Interviewer: An isoleucine on a target helix sits amid several binder side chains. The target is a DUF4911 domain-containing protein from Deferribacterales.

Its sequence: MTDLYSVRIKFTTDKKNIIYINSIMDSYEGLGIVRTIDKKEGKVVVYSTNGLYKYAMEVLDALKSEGVKIENLTIEESESVDEW

The starting minibinder: SLQMKRRMLKRIIRRLKKNLELVIDGITEADLDGFEFELKSLGSKVANGKESIDSALAKMRKYMQNNFDLSEEQINVLLLMVKEYFEIAKQ

Predicted starting complex, target first:
Amino acid sequence: MTDLYSVRIKFTTDKKNIIYINSIMDSYEGLGIVRTIDKKEGKVVVYSTNGLYKYAMEVLDALKSEGVKIENLTIEESESVDEW
Amino acid sequence: SLQMKRRMLKRIIRRLKKNLELVIDGITEADLDGFEFELKSLGSKVANGKESIDSALAKMRKYMQNNFDLSEEQINVLLLMVKEYFEIAKQ
Repeated sequence: MTDLYSVRIKFTTDKKNIIYINSIMDSYEGLGIVRTIDKKEGKVVVYSTNGLYKYAMEVLDALKSEGVKIENLTIEESESVDEW
Repeated sequence: SLQMKRRMLKRIIRRLKKNLELVIDGITEADLDGFEFELKSLGSKVANGKESIDSALAKMRKYMQNNFDLSEEQINVLLLMVKEYFEIAKQ
């Protein structure tokens, strides 16, 4: 069994979609916590875990297939200087 | 039950407040308290038959337009949650 650790999913979206993305993420209890890095530029982070982040990615992929802008997606594990 | 109704209403308020925090720079606890107060005031009127849901929704739309820097798309999504609040309050 691997240790549990945090996984950050960072991406850019249209500001107008942030509430929608959060509402969809909330409907899947426990997948991750949505935060905004930059509200004007639509830079968003989802705080997830190594055990759950792939499910969070599936939700984001579904949103992208609906036409929600999800660009420049990166995945980070506790390596960034600012950790957000 | 009344307990369940109160829990559902509290959950919706929490969701609304988080969404406001996600998109509004510099939002204060006073801003969130004012929003919650307005929502609860209208919800009480809906529950007592003193306000229609449609009228309460129009008032909440105007409240958000006047008090927050939100796009129409953002307000429309928030109003879905506000409508759920009023529907449960009316039960």

How do they meet?

Designer: Every contact and outcome here is inferred from computed structures, and nothing is measured. That residue, target Ile19, touches binder Asn19 and Val23 on helix 1, and Gln74, Val77 and Leu78 on helix 4. Binder helix 1 also reaches target Asn22 and a neighboring strand.

Interviewer: What happens when the binder takes leucine 22 to aspartate and glutamine 74 to tyrosine?

Designer: The pair ranks worse than the parent, meaning the best design so far. Binder Leu22 lies against target Asn22, Val34, Arg35 and Thr36, while binder Gln74 hydrogen-bonds to the target's Lys15 backbone. The variant has no reliable placement. Burying a charge may be costly, but neither edit is isolated.

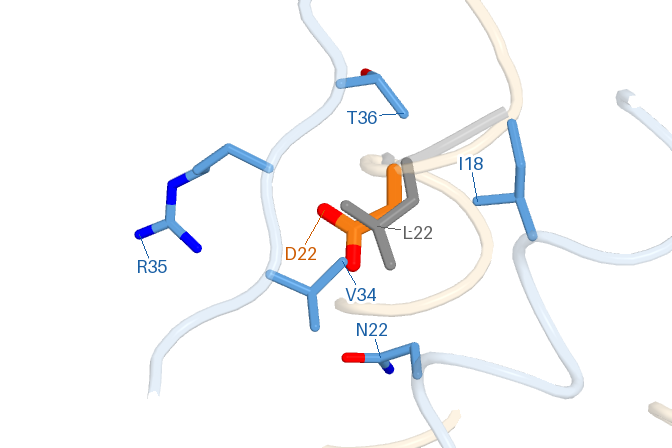
Leucine 22 to aspartate on the parent's pose, with the old side chain gray, the new orange, and target residues including Val34 and Thr36 blue. Each close-up shows one of several predicted models, with close polar atoms joined by dashes; a bond that most other predictions lack is treated as absent in the text.

Interviewer: And valine 23 to glutamate?

Designer: It is disfavored by the calculation. Valine nestles against target Ile18 and Ile19, and with glutamate the pose is uncertain. A carboxylate probably suits that greasy patch poorly.

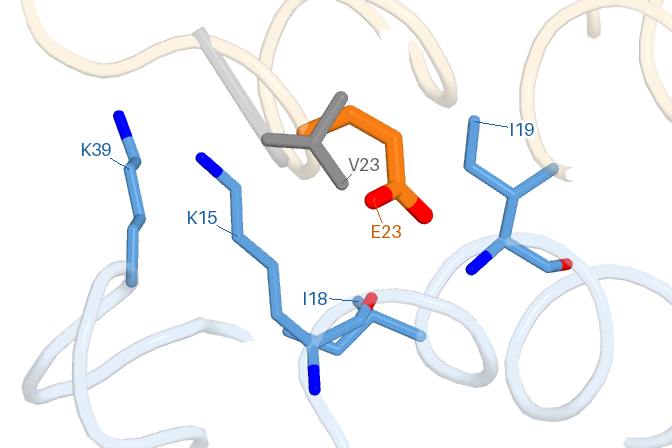
Valine 23 to glutamate on the parent's pose, near target Ile18 and Ile19.

Interviewer: Asparagine 19 to tyrosine, with leucine 22 to asparagine?

Designer: This step comes out behind in the prediction. Binder Asn19 hydrogen-bonds to target Asn22, and binder Leu22 covers the strand. No dependable pose emerges, and losing either interaction could be why.

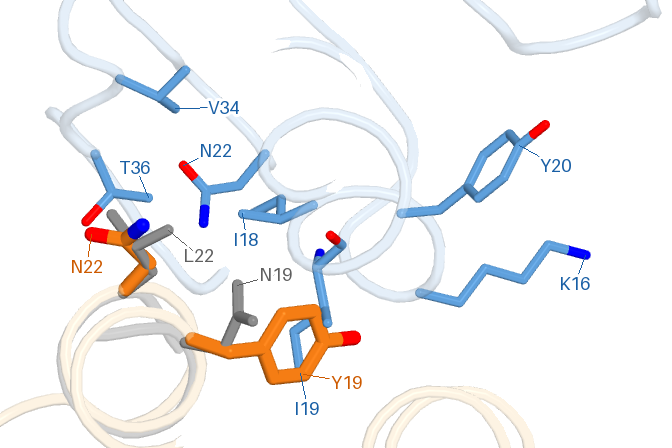
Asparagine 19 to tyrosine and leucine 22 to asparagine on the parent's pose, near target Ile19 and Asn22.

Interviewer: What about valine 77 to asparagine?

Designer: It ranks better and becomes the parent. Both side chains touch target Ile19, so the contacts don't explain the gain. Perhaps the position is partly exposed and suits a polar group.

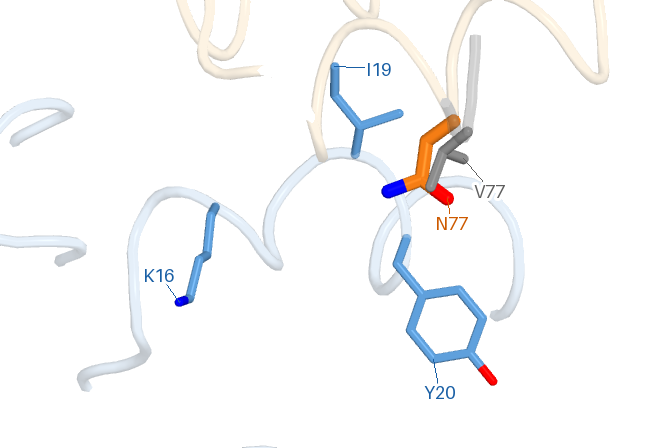
Valine 77 to asparagine, near target Lys16, Ile19 and Tyr20.

Interviewer: Asparagine 19 to valine?

Designer: That is expected to reduce affinity greatly. Valine's side chain cannot make the hydrogen bond to target Asn22, which may be why the binder has no settled placement.

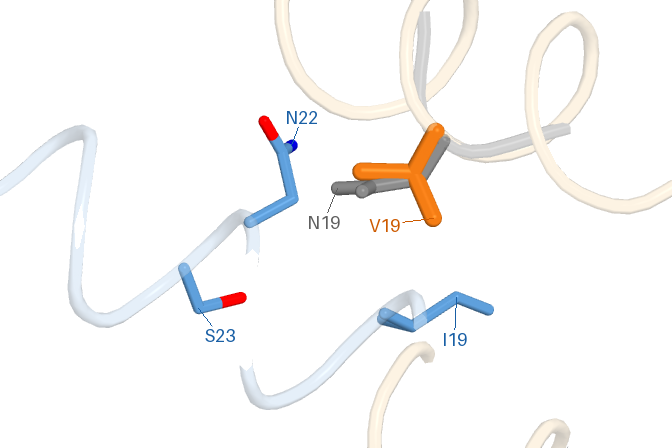
Asparagine 19 to valine on the parent's pose, near target Ile19 and Asn22.

Interviewer: How does leucine 78 to tryptophan fare?

Designer: The predicted effect is strongly negative. Leucine rests on target Ile19, and the variant's pose is unreliable. The larger ring system plausibly doesn't fit.

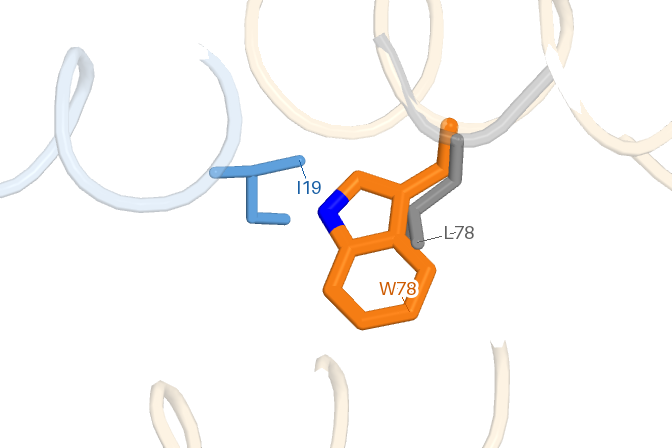
Leucine 78 to tryptophan on the parent's pose, near target Ile19.

Interviewer: Asparagine 77 to glutamine?

Designer: It ranks about level, so the parent stays. The longer amide keeps touching target Ile19 and adds a hydrogen bond to the target's Lys16 backbone, without evident benefit.

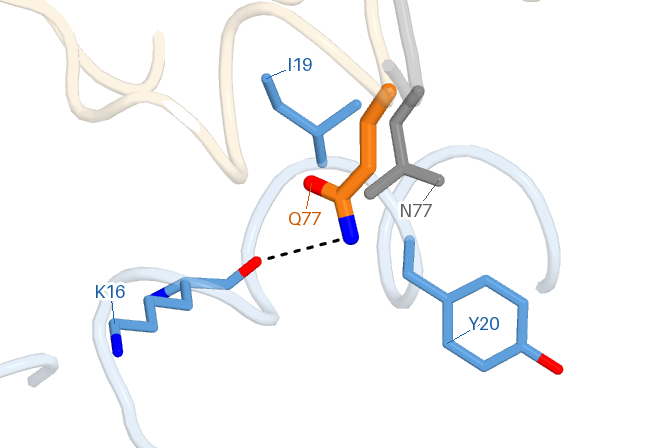
Asparagine 77 to glutamine, near target Lys16 and Ile19.

Interviewer: Glutamate 21 to aspartate, together with asparagine 77 to valine?

Designer: The calculation disfavors them. Binder position 21, on helix 1, keeps its backbone hydrogen bond with target Lys39, but binder Asp25 loses its salt bridge to that lysine. The valine touches target Ile19 and Tyr20, yet undoes the earlier favorable edit. Either change could contribute.

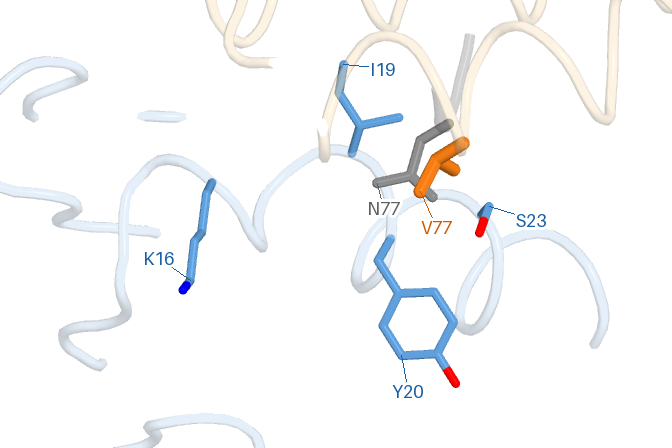
Asparagine 77 to valine, near target Ile19 and Tyr20.

Interviewer: And asparagine 77 to glutamate?

Designer: The predicted effect is neutral, and asparagine stays. Glutamate touches target Tyr20 as well as Ile19, and binder Asp25 now leans on target Lys39. Asparagine, glutamine and glutamate rank alike, suggesting polarity matters more here than any particular contact.

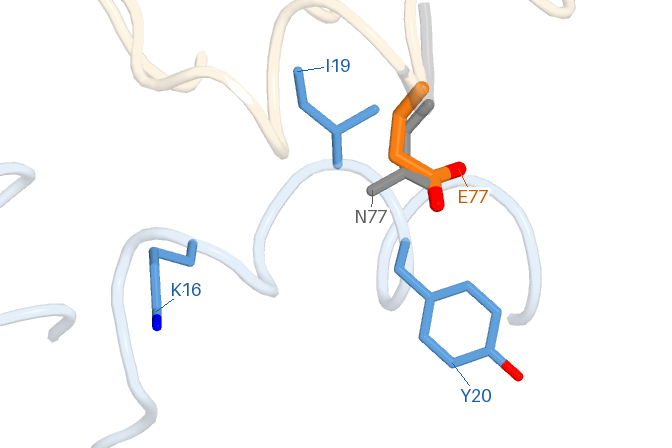
Asparagine 77 to glutamate, near target Ile19 and Tyr20.

Interviewer: What does asparagine 19 to tryptophan do?

Designer: It ranks far worse. A bulky ring replaces the small amide that meets target Ile19 and Asn22, and no trustworthy pose results. It probably cannot reproduce that hydrogen-bond geometry.

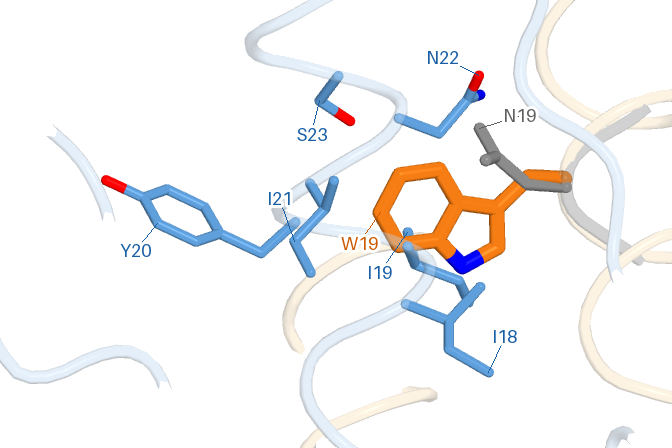
Asparagine 19 to tryptophan on the parent's pose, near target Ile19 and Asn22.

Interviewer: Glutamine 74 to glutamate, plus asparagine 76 to aspartate?

Designer: This step comes out far ahead in the prediction, and both edits carry forward. Binder position 74 trades its hydrogen bond to the target's Lys15 backbone for a salt bridge with that lysine, and touches target Lys16 besides Ile19. Binder Val23 gains a backbone hydrogen bond with target Lys15. Position 76, also on helix 4, makes no lasting target contact either way. Negative charge plausibly suits these lysines, though the credit belongs to the pair.

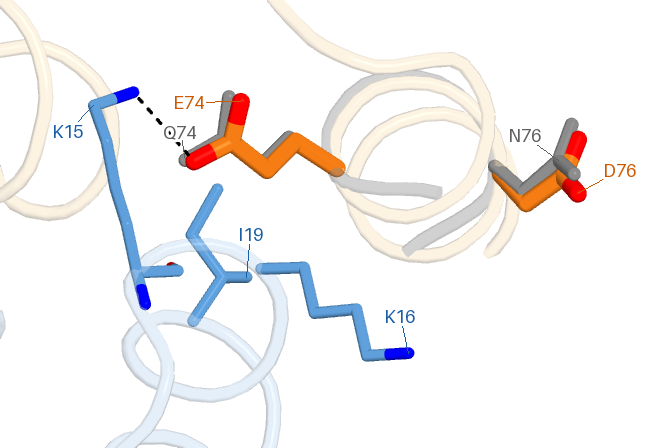
Glutamine 74 to glutamate and asparagine 76 to aspartate, with target Lys15, Lys16 and Ile19.

Interviewer: Phenylalanine 37 to lysine, on helix 2?

Designer: It is strongly favored by the calculation and joins the parent. Neither residue consistently touches the target, so the contacts offer no explanation.

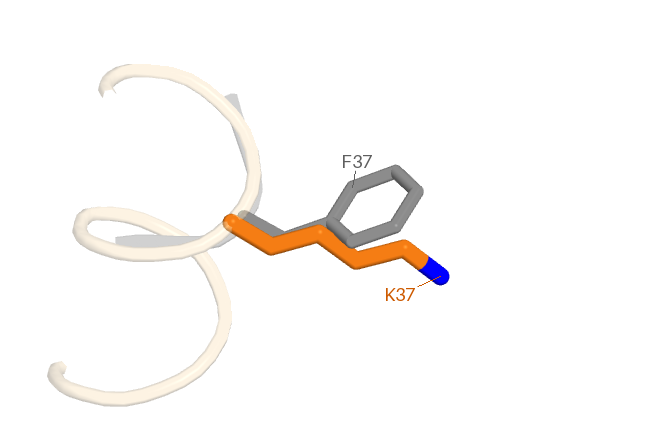
Phenylalanine 37 to lysine, with no target residue close enough to draw.

Interviewer: How about asparagine 19 to arginine?

Designer: Affinity is expected to fall sharply. Arginine can donate hydrogen bonds, but is probably too long to meet target Asn22 as asparagine does, and the pose becomes uncertain.

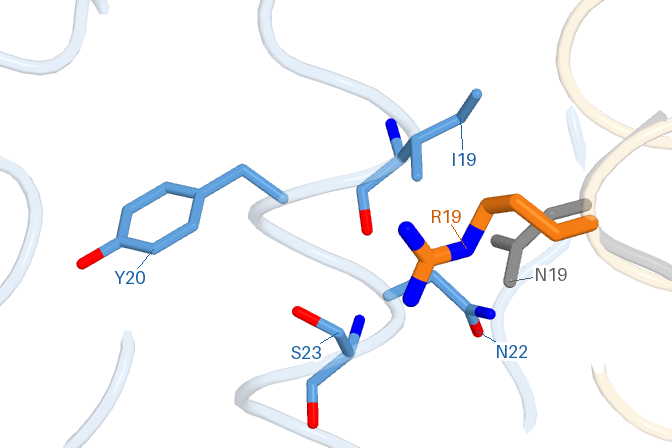
Asparagine 19 to arginine on the parent's pose, near target Ile19 and Asn22.

Interviewer: Lysine 18 to isoleucine, with asparagine 19 to methionine?

Designer: Together they rank far worse. Binder Lys18, on helix 1, sits near the like charge of target Arg35, but hydrogen-bonds to target Asn22 and the Val34 backbone. The hydrophobic replacements give up those bonds and the one from binder Asn19, which may explain why the variant cannot be placed reliably.

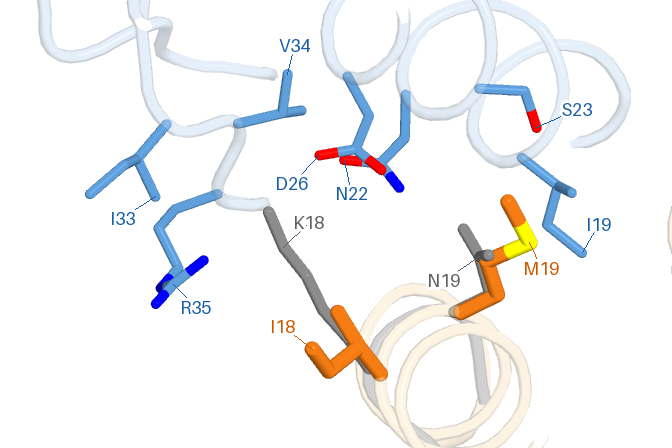
Lysine 18 to isoleucine and asparagine 19 to methionine, near target Asn22, Val34 and Arg35.

Interviewer: Asparagine 19 to leucine and leucine 22 to phenylalanine?

Designer: The pair falls far behind in the prediction. Leucine lacks the amide that bonds to target Asn22, and phenylalanine may crowd the space binder Leu22 fills between target Ile18 and the strand. The pose is unresolved, and the effects can't be separated.

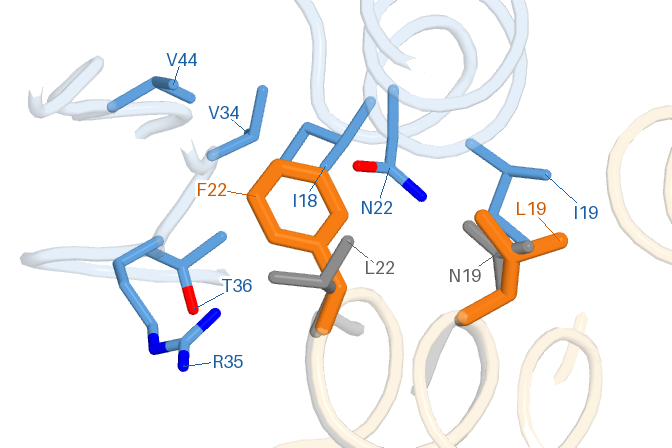
Asparagine 19 to leucine and leucine 22 to phenylalanine on the parent's pose, near target Ile18, Asn22 and Val34.

Interviewer: Glycine 43 to alanine, with glutamate 73 to aspartate?

Designer: The ranking is essentially unchanged, so neither is kept. On helix 4, binder Asp73 keeps glutamate's contact with target Lys16 and adds a salt bridge to it. Position 43, on helix 2, has no stable target contact before or after. An extra salt bridge need not improve a design.

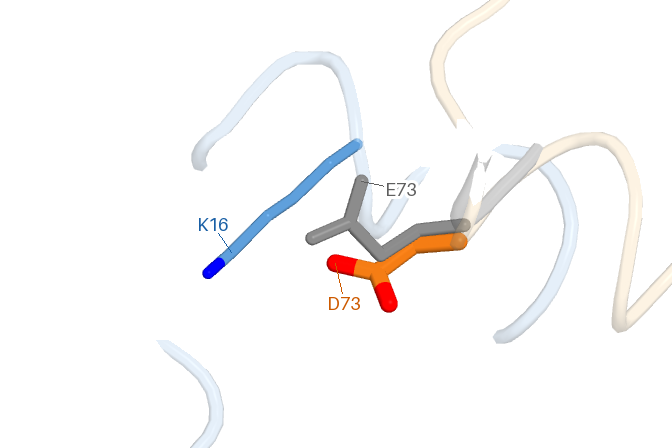
Glutamate 73 to aspartate, near target Lys16.

Interviewer: Which design is best overall?

Designer: The one carrying valine 77 to asparagine, glutamine 74 to glutamate, asparagine 76 to aspartate and phenylalanine 37 to lysine. It ranks far better than the start, with a confidently predicted interface.

Its sequence: SLQMKRRMLKRIIRRLKKNLELVIDGITEADLDGFEKELKSLGSKVANGKESIDSALAKMRKYMQNNFDLSEEEIDNLLLMVKEYFEIAKQ

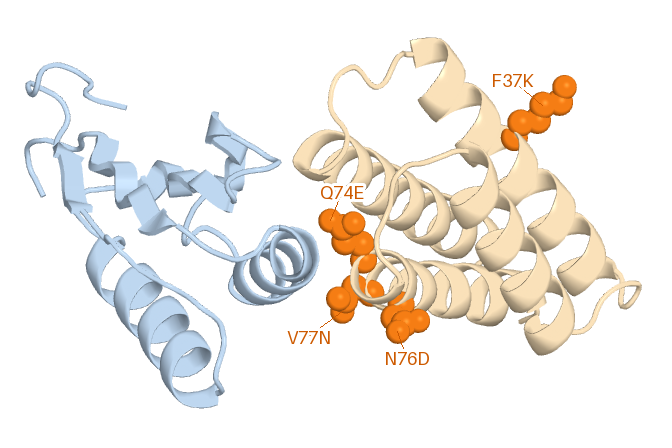
The final complex, with the target pale blue, the binder pale orange and side chains that differ from the start as orange spheres.

Interviewer: So what does this target want from a binder?

Designer: The predictions favor a small amide at binder position 19, hydrogen-bonded to target Asn22. They favor aliphatic side chains at binder Val23 and Leu78 around target Ile19, and probably at binder Leu22 against the strand, although that position changes only in paired edits. On helix 4 they prefer a polar residue at 77 and the acidic pair at 74 and 76, with Glu74 meeting target Lys15. Away from the interface, lysine is preferred to phenylalanine at binder position 37, for unclear reasons. In the binder, they argue against replacing Asn19, putting an acid at 23, or putting a bulky ring at 78.